Mutations in an antibody Fv designed against an HPr-rel-A system PqqD family peptide chaperone

The target was the HPr-rel-A system PqqD family peptide chaperone from unclassified Halalkaliarchaeum, possibly a single domain of it: MTNLTPDSLVVANDSSLATTLDDEVVVYNEEEGSYQSLTGTGPEIWESIQEPTRVREIQRSVAETYDVEPERCEEDVLQFLRELGDTGLLETVDEYSK

The starting Fv, numbered sequentially along each chain, was: VH: QVQLVESGGGLIQPGGSLRLSCAVSGFDVDKYPMTWVRQAPGKGLEWVSVITTQEILSYADSVVGRFTISRDNSKNTLYLQMNSLRAEDTAVYYCASNDNSGKSYAYFAYWGQGTLVTVSS VL: DIQMTQSPSTLSASVGDRVTITCRASQSLSGRMAWYQQKPGKAPKLLIYDTTNLQSGVPSRFSGSGSGTEFTLTISSLQPDDFATYYCQQDRSSTKSTFGQGTKVDIK

Computed backbone of the complex, before any changes:
Amino acid sequence: MTNLTPDSLVVANDSSLATTLDDEVVVYNEEEGSYQSLTGTGPEIWESIQEPTRVREIQRSVAETYDVEPERCEEDVLQFLRELGDTGLLETVDEYSK
Amino acid sequence: QVQLVESGGGLIQPGGSLRLSCAVSGFDVDKYPMTWVRQAPGKGLEWVSVITTQEILSYADSVVGRFTISRDNSKNTLYLQMNSLRAEDTAVYYCASNDNSGKSYAYFAYWGQGTLVTVSS
Amino acid sequence: DIQMTQSPSTLSASVGDRVTITCRASQSLSGRMAWYQQKPGKAPKLLIYDTTNLQSGVPSRFSGSGSGTEFTLTISSLQPDDFATYYCQQDRSSTKSTFGQGTKVDIK
């Protein structure tokens, strides 16, 4: 998902099933037929995308929570979201509907 | 020069555990996705697991719940923890990586020599 | 899951022959196919990536083509070094790959 920008509106894919085990989120990806695990800052990002959220809002939240350099955090969050999109766990929301 | 070196294979009984290591040189282990691929004797290649640069972990259905992929950036090493081993897990285990920085993950340009795991009574 | 089926499973050929190996996917692909060569006791070696691109150091007698559900690896003039097993591989997502079952190229 290489076209994400800070203005993109993103949400977790509706066809995934997730549970929390210790400090991990374990997701079954029905489209891929695979199990994926999210660690580190991944579980917090996953929680924030259970409802449609702007990428820049996720970047801000992670930077505040973990007290990290904003520019490095922005790149890392963006890359994480791209990886989620590539696995089919993330969708972009079409803003013109309804 | 890129080099991947697997170790930790051996003979184990069903239900046992092993941890495989892949020592990485020539690039940082967290810079590209790192993959385990296995090959049973006389059989084809089977993808097993990957850890992405942002620590998304993924597993084949045949190993999920039993195998755990991980890395240690300070040792520049990839690991595969294999629990509840079965006879069908008998294979040469390769670590493999792409060298394409975010362009495509469709191919494995680098492979280790493999380490043999034999699961037998 | 995408199933990858190679044909033929085994072929016999002579030095100088044109060899074609076919890989069929159960679903249409976006053109992300790779090909590997493997000799006994050795790790696989990447030959072709992204369907048509020749990996550095691979002889130009190797070529790849295809789209949709059907992809081919071609060896224009078989050399003694080319007797090996060949695998196709697709990456439907950045985190899951599927290999074909292999094609063994033997000396006729």

All structures, and all gains, losses and ties in binding, were computed rather than measured.

The first candidate carried asparagine in place of heavy-chain Gln54, histidine in place of heavy-chain Tyr105 and arginine in place of light-chain Ser93. Gln54 had lain against target Gln79, Phe80 and Glu83, Ser93 had hydrogen-bonded to target Glu32 and touched Thr87, and Tyr105 had no stable contact. Predicted engagement of the target waned. The complex could not be modelled reliably, and no single mutation could be blamed. The starting design remained the current lead.

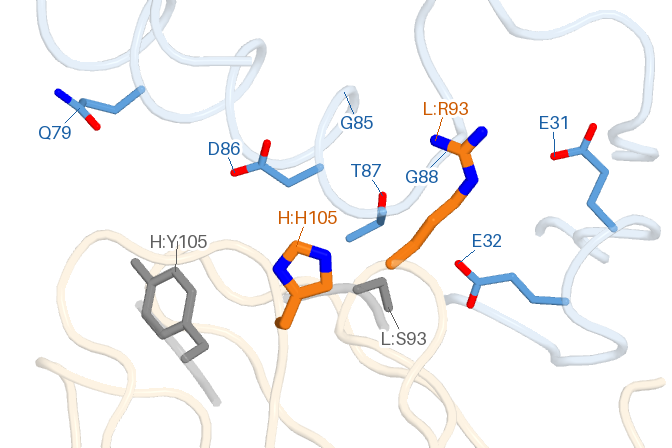
Arginine in place of light-chain Ser93 and histidine in place of heavy-chain Tyr105 near target Glu32, Asp86 and Thr87, with old side chains gray, new ones orange and target residues blue. The close-ups each come from a single predicted structure, whose polar contacts are dashed; the discussion ignores those that don't recur across predictions.

Histidine was next put in place of heavy-chain Glu55, a CDR-H2 residue hydrogen-bonded to target Thr39. Scored against the current lead, its predicted binding was judged equivalent, and it was not kept. Histidine made the same bond, suggesting that the contact did not require a negative charge.

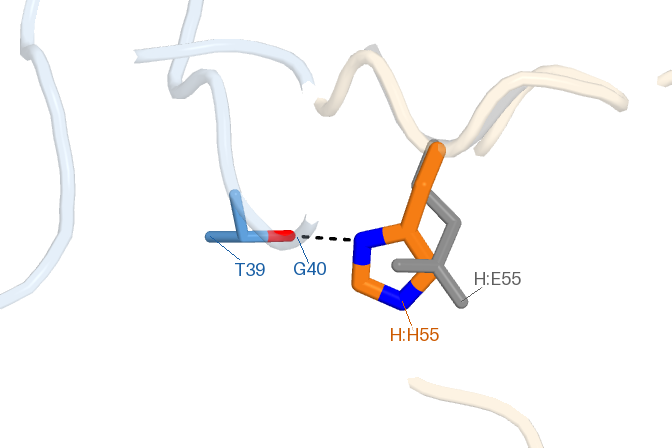
Histidine in place of heavy-chain Glu55, with target Thr39 and Gly40.

Another candidate had aspartate in place of heavy-chain Thr53, which hydrogen-bonded to target Glu83. Applied to the current lead, the mutation strongly disfavored predicted binding and was dropped. No reliable pose emerged. Aspartate probably exchanged a hydrogen-bond donor for a charge that repelled Glu83.

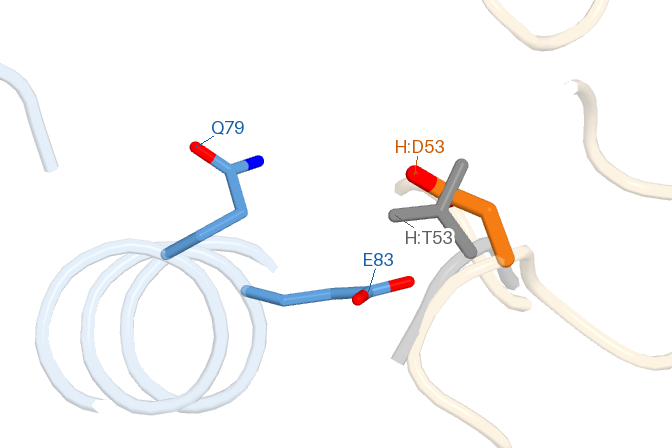
Aspartate in place of heavy-chain Thr53, with target Gln79 and Glu83.

Three heavy-chain mutations were then combined: asparagine in place of Ile56, isoleucine in place of Tyr59 and aspartate in place of Tyr105. Ile56 had nestled among target Gln36, Leu38, Phe80, Glu83 and Leu84, Tyr59 had paired its backbone with target Tyr35, and Tyr105 had no lasting contact. Predicted binding trailed far behind that of the current lead, and the set was discarded. The placement of the Fv became uncertain. Polar asparagine in a largely hydrophobic site was a plausible cause, although it was not tested alone.

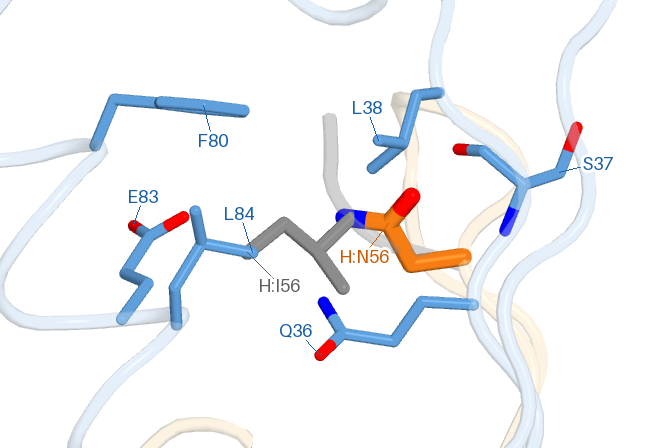
Asparagine in place of heavy-chain Ile56, with target Gln36, Leu38, Phe80, Glu83 and Leu84.

In CDR-L3, serine was put in place of light-chain Thr95, which hydrogen-bonded to target Gln36 and rested on Thr87. Modelled engagement of the target intensified, and this candidate became the current lead. Serine kept the Thr87 contact but lacked the hydrogen bond, so the contacts did not explain the gain. Losing the methyl group may have eased a tight fit.

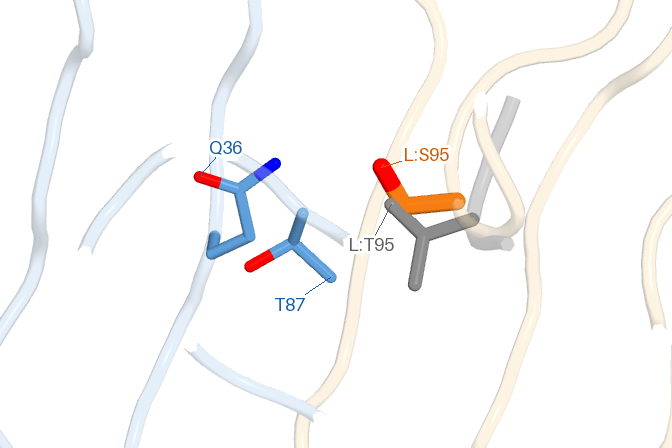
Serine in place of light-chain Thr95, with target Gln36 and Thr87.

The next candidate had tyrosine in place of heavy-chain Pro33, a CDR-H1 residue with no stable target contact. Its predicted binding was judged better than that of the current lead, and the mutation was carried forward. Tyrosine lay against target Glu83 and hydrogen-bonded to Asp86. Its ring apparently spanned a gap that proline could not, bringing a hydroxyl group to the acidic helix.

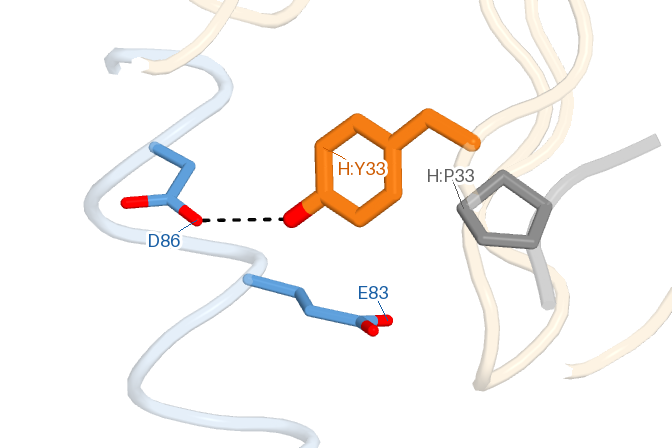
Tyrosine in place of heavy-chain Pro33, with target Glu83 and Asp86.

Aspartate was put in place of heavy-chain Gly102, which made no persistent contact from CDR-H3. The mutation was neutral for predicted binding and was not kept. Aspartate also stayed clear of the target, probably explaining the tolerance. Elsewhere, light-chain Arg92 came against target Glu31 and light-chain Ser93 against target Thr87, without net benefit.

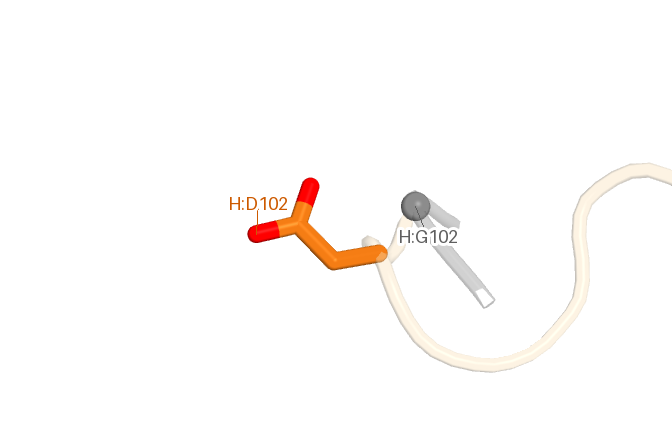
Aspartate in place of heavy-chain Gly102, with no target residue close enough to be drawn.

Leucine was then tried in place of heavy-chain Tyr33, the partner of target Glu83 and Asp86. Predicted binding fell far short of that of the current lead, which kept tyrosine. Leucine held no stable contact, and the pose shifted. A shorter aliphatic side chain presumably could neither cover Glu83 nor donate a hydrogen bond to Asp86.

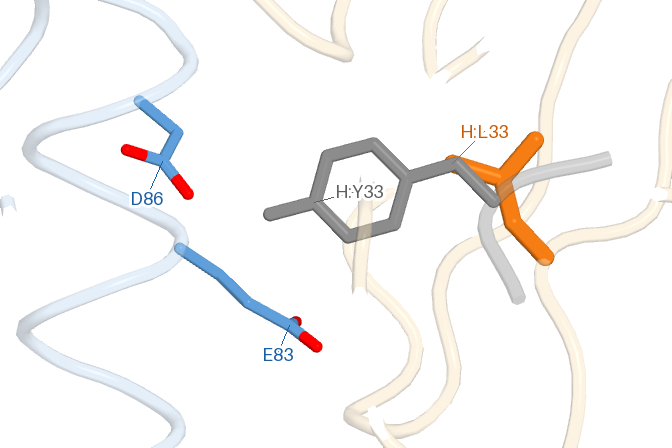
Leucine in place of heavy-chain Tyr33, with target Glu83 and Asp86.

A further candidate had serine in place of heavy-chain Ile56, which sat against target Leu38, Phe80, Leu84 and their neighbors. Computed engagement of the target waned sharply, and isoleucine was retained. No dependable pose was found. Small, polar serine probably left the hydrophobic site unfilled, consistent with the earlier candidate that carried asparagine here.

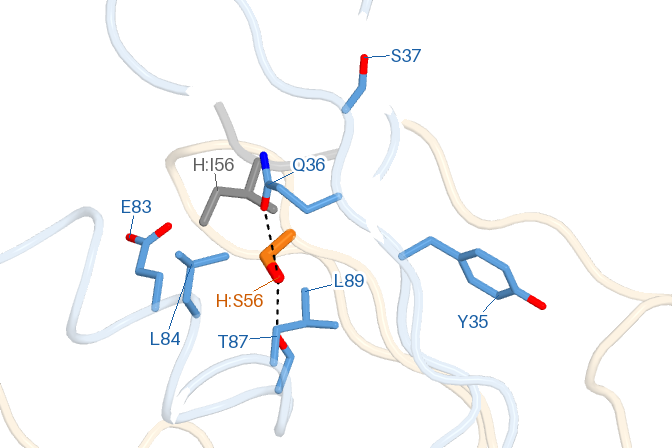
Serine in place of heavy-chain Ile56, with target Gln36, Ser37, Glu83 and Leu84.

Tryptophan was put in place of heavy-chain Tyr59, whose backbone hydrogen-bonded to that of target Tyr35. Against the current lead, predicted binding was judged equivalent, and the mutation was set aside. Tryptophan preserved the pairing and added packing on target Tyr35 and Ser37. Heavy-chain Ser58 and light-chain Ser95 gained hydrogen bonds to the target, while heavy-chain Ile56 lost contact with target Gln36. The backbone pairing seemed to matter more than the size of the ring.

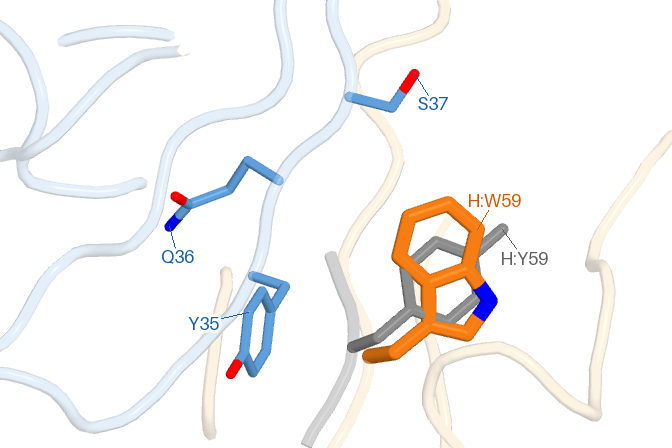
Tryptophan in place of heavy-chain Tyr59, with target Tyr35, Gln36 and Ser37.

The following candidate carried glutamate in place of light-chain Ser95, which in the current lead only grazed target Glu32 and Ser34. The mutation disfavored predicted binding and was dropped. Glutamate rested on target Thr87, but its bulk and negative charge probably suited this acidic neighborhood poorly.

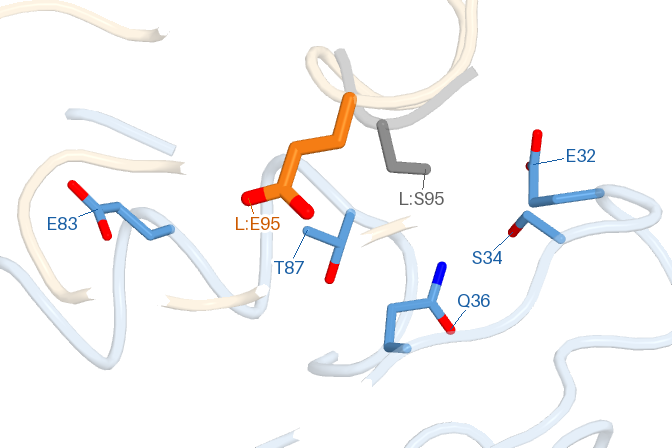
Glutamate in place of light-chain Ser95, with target Glu32, Ser34, Gln36, Glu83 and Thr87.

Tryptophan in place of heavy-chain Leu57, phenylalanine in place of heavy-chain Tyr59 and serine in place of light-chain Arg92 were tested together. Leu57 had touched target Ser37 and paired with its backbone, Tyr59 had paired with target Tyr35, and Arg92 had formed a salt bridge with target Glu32. Predicted binding trailed that of the current lead by a wide margin, and none was kept. Phe59 preserved its pairing, but Trp57 touched Ser37 without the backbone bond, and Ser92 scarcely reached Glu32. Either loss could have contributed, and new packing by heavy-chain Asp61 and light-chain Ser94 did not compensate.

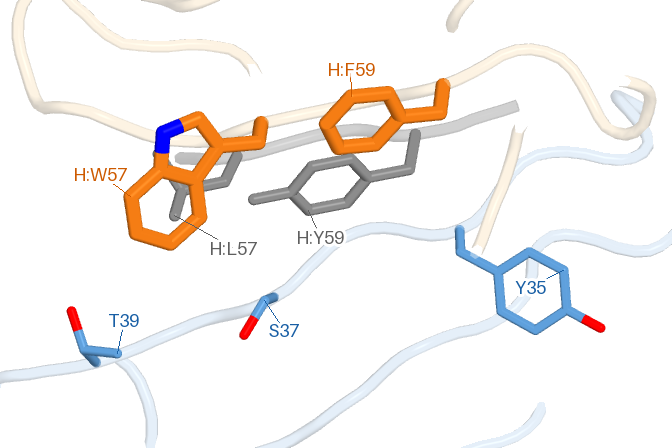
Tryptophan in place of heavy-chain Leu57 and phenylalanine in place of heavy-chain Tyr59, with target Tyr35, Ser37 and Thr39.

Another combination put lysine in place of heavy-chain Ala106, alanine in place of light-chain Ser94 and glycine in place of light-chain Lys96. Ala106 had no stable contact, Ser94 had brushed target Thr87, and Lys96 had brushed target Glu32 and Gly33. Predicted engagement intensified, and all three mutations entered the current lead. Ala94 formed a backbone hydrogen bond with target Asp86, whereas Lys106 held no contact and Gly96 only skimmed target Glu32. Heavy-chain Asp61 paired with the backbone of target Gly33, and light-chain Ser93 and Ser95 engaged target Thr87 and Gln36, respectively. CDR-L3 may have settled more closely, and the gain could be credited only to the set.

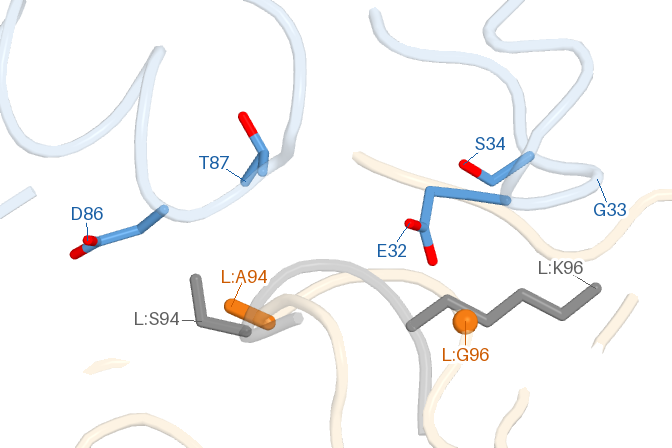
Alanine in place of light-chain Ser94 and glycine in place of light-chain Lys96, with target Glu32, Gly33, Asp86 and Thr87.

Alanine was then put in place of light-chain Ser95, by now hydrogen-bonded to target Gln36 and the backbone of Thr87. Its predicted binding was judged equivalent to that of the current lead, and serine stayed. Alanine simply packed against Thr87, while light-chain Ser93 traded its contacts with target Glu32 and Thr87 for a bond to the Asp86 backbone. Small size appeared to matter more at position 95 than the hydroxyl group.

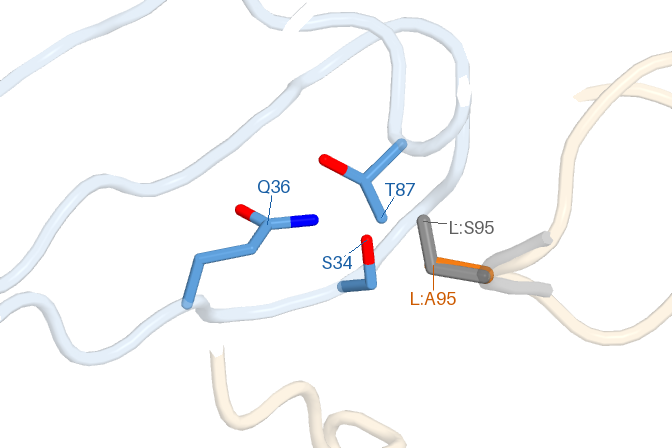
Alanine in place of light-chain Ser95, with target Ser34, Gln36 and Thr87.

The same mutation of light-chain Ser95, the partner of target Gln36 and Thr87, was joined by aspartate in place of heavy-chain Gly102 and asparagine in place of light-chain Gly31. Neither glycine had a stable contact. Applied to the current lead, the combination was neutral for computed binding and was not adopted. Ala95 again rested on Thr87, and the other new residues stayed off the target, which probably made them tolerable. Heavy-chain Ser58 gained contact with target Gln36, while heavy-chain Asp61 lost its backbone bond to target Gly33.

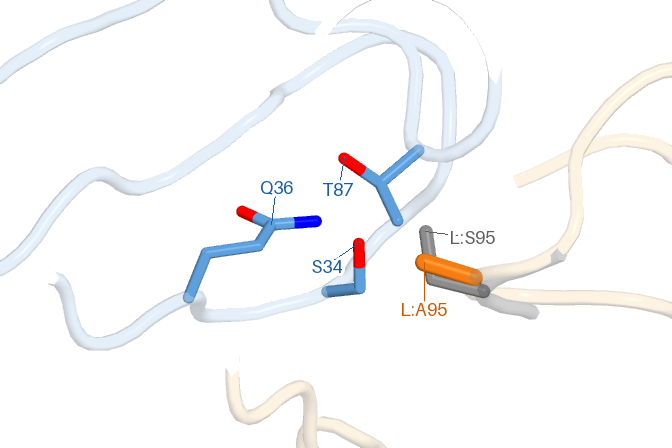
Alanine in place of light-chain Ser95 in the combined candidate, with target Ser34, Gln36 and Thr87.

Aspartate was put in place of heavy-chain Lys31, a CDR-H1 residue without a lasting target contact. Predicted binding resembled that of the current lead, which was left unchanged. Aspartate made no contact either, so the charge reversal probably lay too far away to matter.

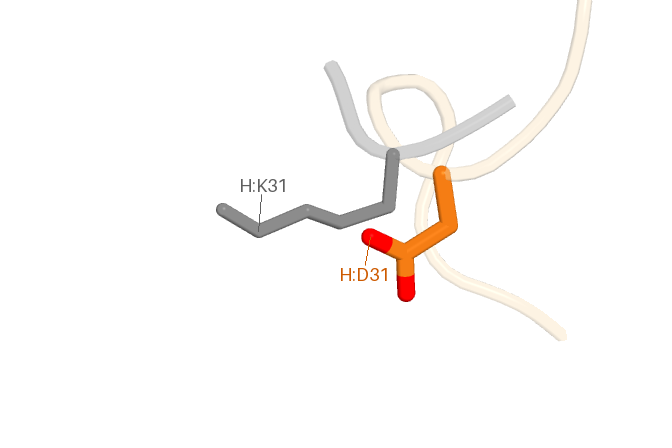
Aspartate in place of heavy-chain Lys31, with no target residue close enough to be drawn.

The next candidate combined isoleucine in place of heavy-chain Tyr59, valine in place of heavy-chain Tyr105 and arginine in place of light-chain Ser93. Tyr59 had paired with target Tyr35, Tyr105 had come to pack against and hydrogen-bond to target Asp86, and Ser93 had engaged target Glu32 and Thr87. Predicted engagement persisted essentially unchanged, and the set was not kept. Ile59 retained the backbone pairing, and Val105 lost contact. Arg93 touched target Gly88 and formed a salt bridge with Glu32, and heavy-chain Lys106 formed one with target Asp86. These gains may have offset the losses, which included the salt bridge from light-chain Arg92 to target Glu31 and contacts with target Gln36.

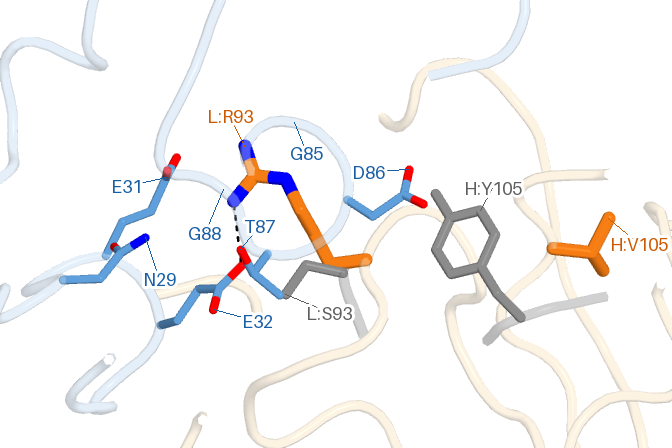
Arginine in place of light-chain Ser93 and valine in place of heavy-chain Tyr105, with target Glu32, Asp86, Thr87 and Gly88.

Isoleucine was put in place of heavy-chain Tyr33, which packed against target Glu83 and Asp86 and hydrogen-bonded to the latter. Scored against the current lead, its predicted binding was judged worse, and tyrosine was kept. Like leucine, isoleucine made no stable contact, probably for want of reach and a hydroxyl group. Heavy-chain Ser104 moved against both acidic residues, but heavy-chain Tyr105 and light-chain Arg92 and Ser93 each lost some contact.

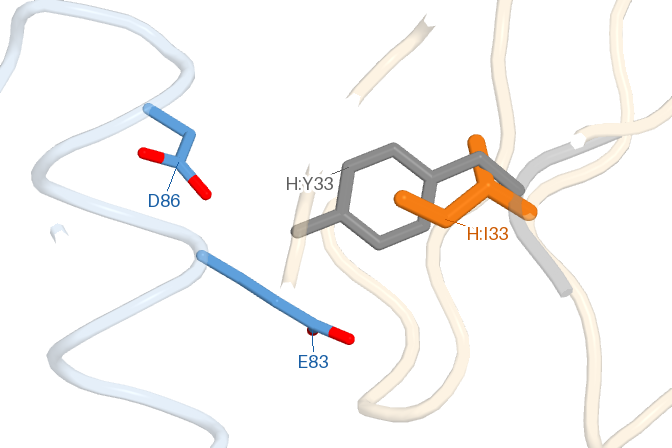
Isoleucine in place of heavy-chain Tyr33, with target Glu83 and Asp86.

The best design overall differed from the start by heavy-chain Tyr33 and Lys106 and light-chain Ala94, Ser95 and Gly96. Its interface was modelled with confidence, and its predicted binding was far better. Its sequence was: VH: QVQLVESGGGLIQPGGSLRLSCAVSGFDVDKYYMTWVRQAPGKGLEWVSVITTQEILSYADSVVGRFTISRDNSKNTLYLQMNSLRAEDTAVYYCASNDNSGKSYKYFAYWGQGTLVTVSS VL: DIQMTQSPSTLSASVGDRVTITCRASQSLSGRMAWYQQKPGKAPKLLIYDTTNLQSGVPSRFSGSGSGTEFTLTISSLQPDDFATYYCQQDRSASGSTFGQGTKVDIK

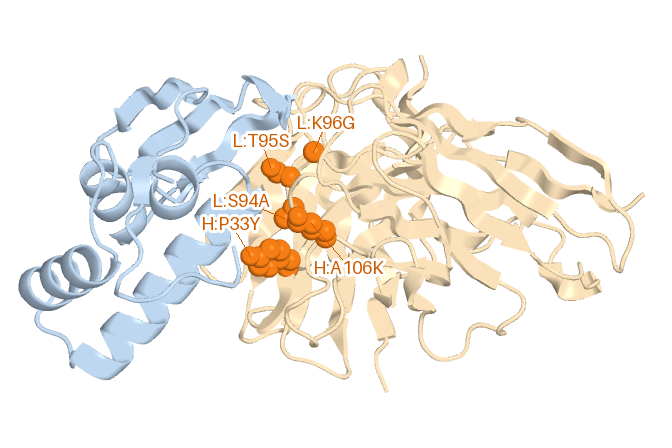
The final complex, with the target pale blue, the Fv pale orange and side chains that differ from the start as orange spheres.

The predictions favored a binder that gripped both the target's acidic helix and its neighboring strand. A hydrophobic side chain, isoleucine at heavy-chain position 56, suited the site around target Leu38, Phe80 and Leu84. Target Glu83 and Asp86 favored hydrogen-bond donors, supplied by heavy-chain Thr52, Thr53 and Tyr33, with heavy-chain Gln54 packed alongside. Along the strand, heavy-chain Leu57 and Tyr59 paired through their backbones with target Ser37 and Tyr35, and position 59 accepted varied hydrophobic side chains. In the light chain, small residues at positions 94 to 96 accompanied the best predicted fit, and Arg92 complemented target Glu31 and Glu32, although only position 95 was varied alone.

The predictions argued against small polar residues at heavy-chain position 56, aliphatic replacements for heavy-chain Tyr33, and negative charge at heavy-chain position 53 or light-chain position 95, both close to the target's acidic surface.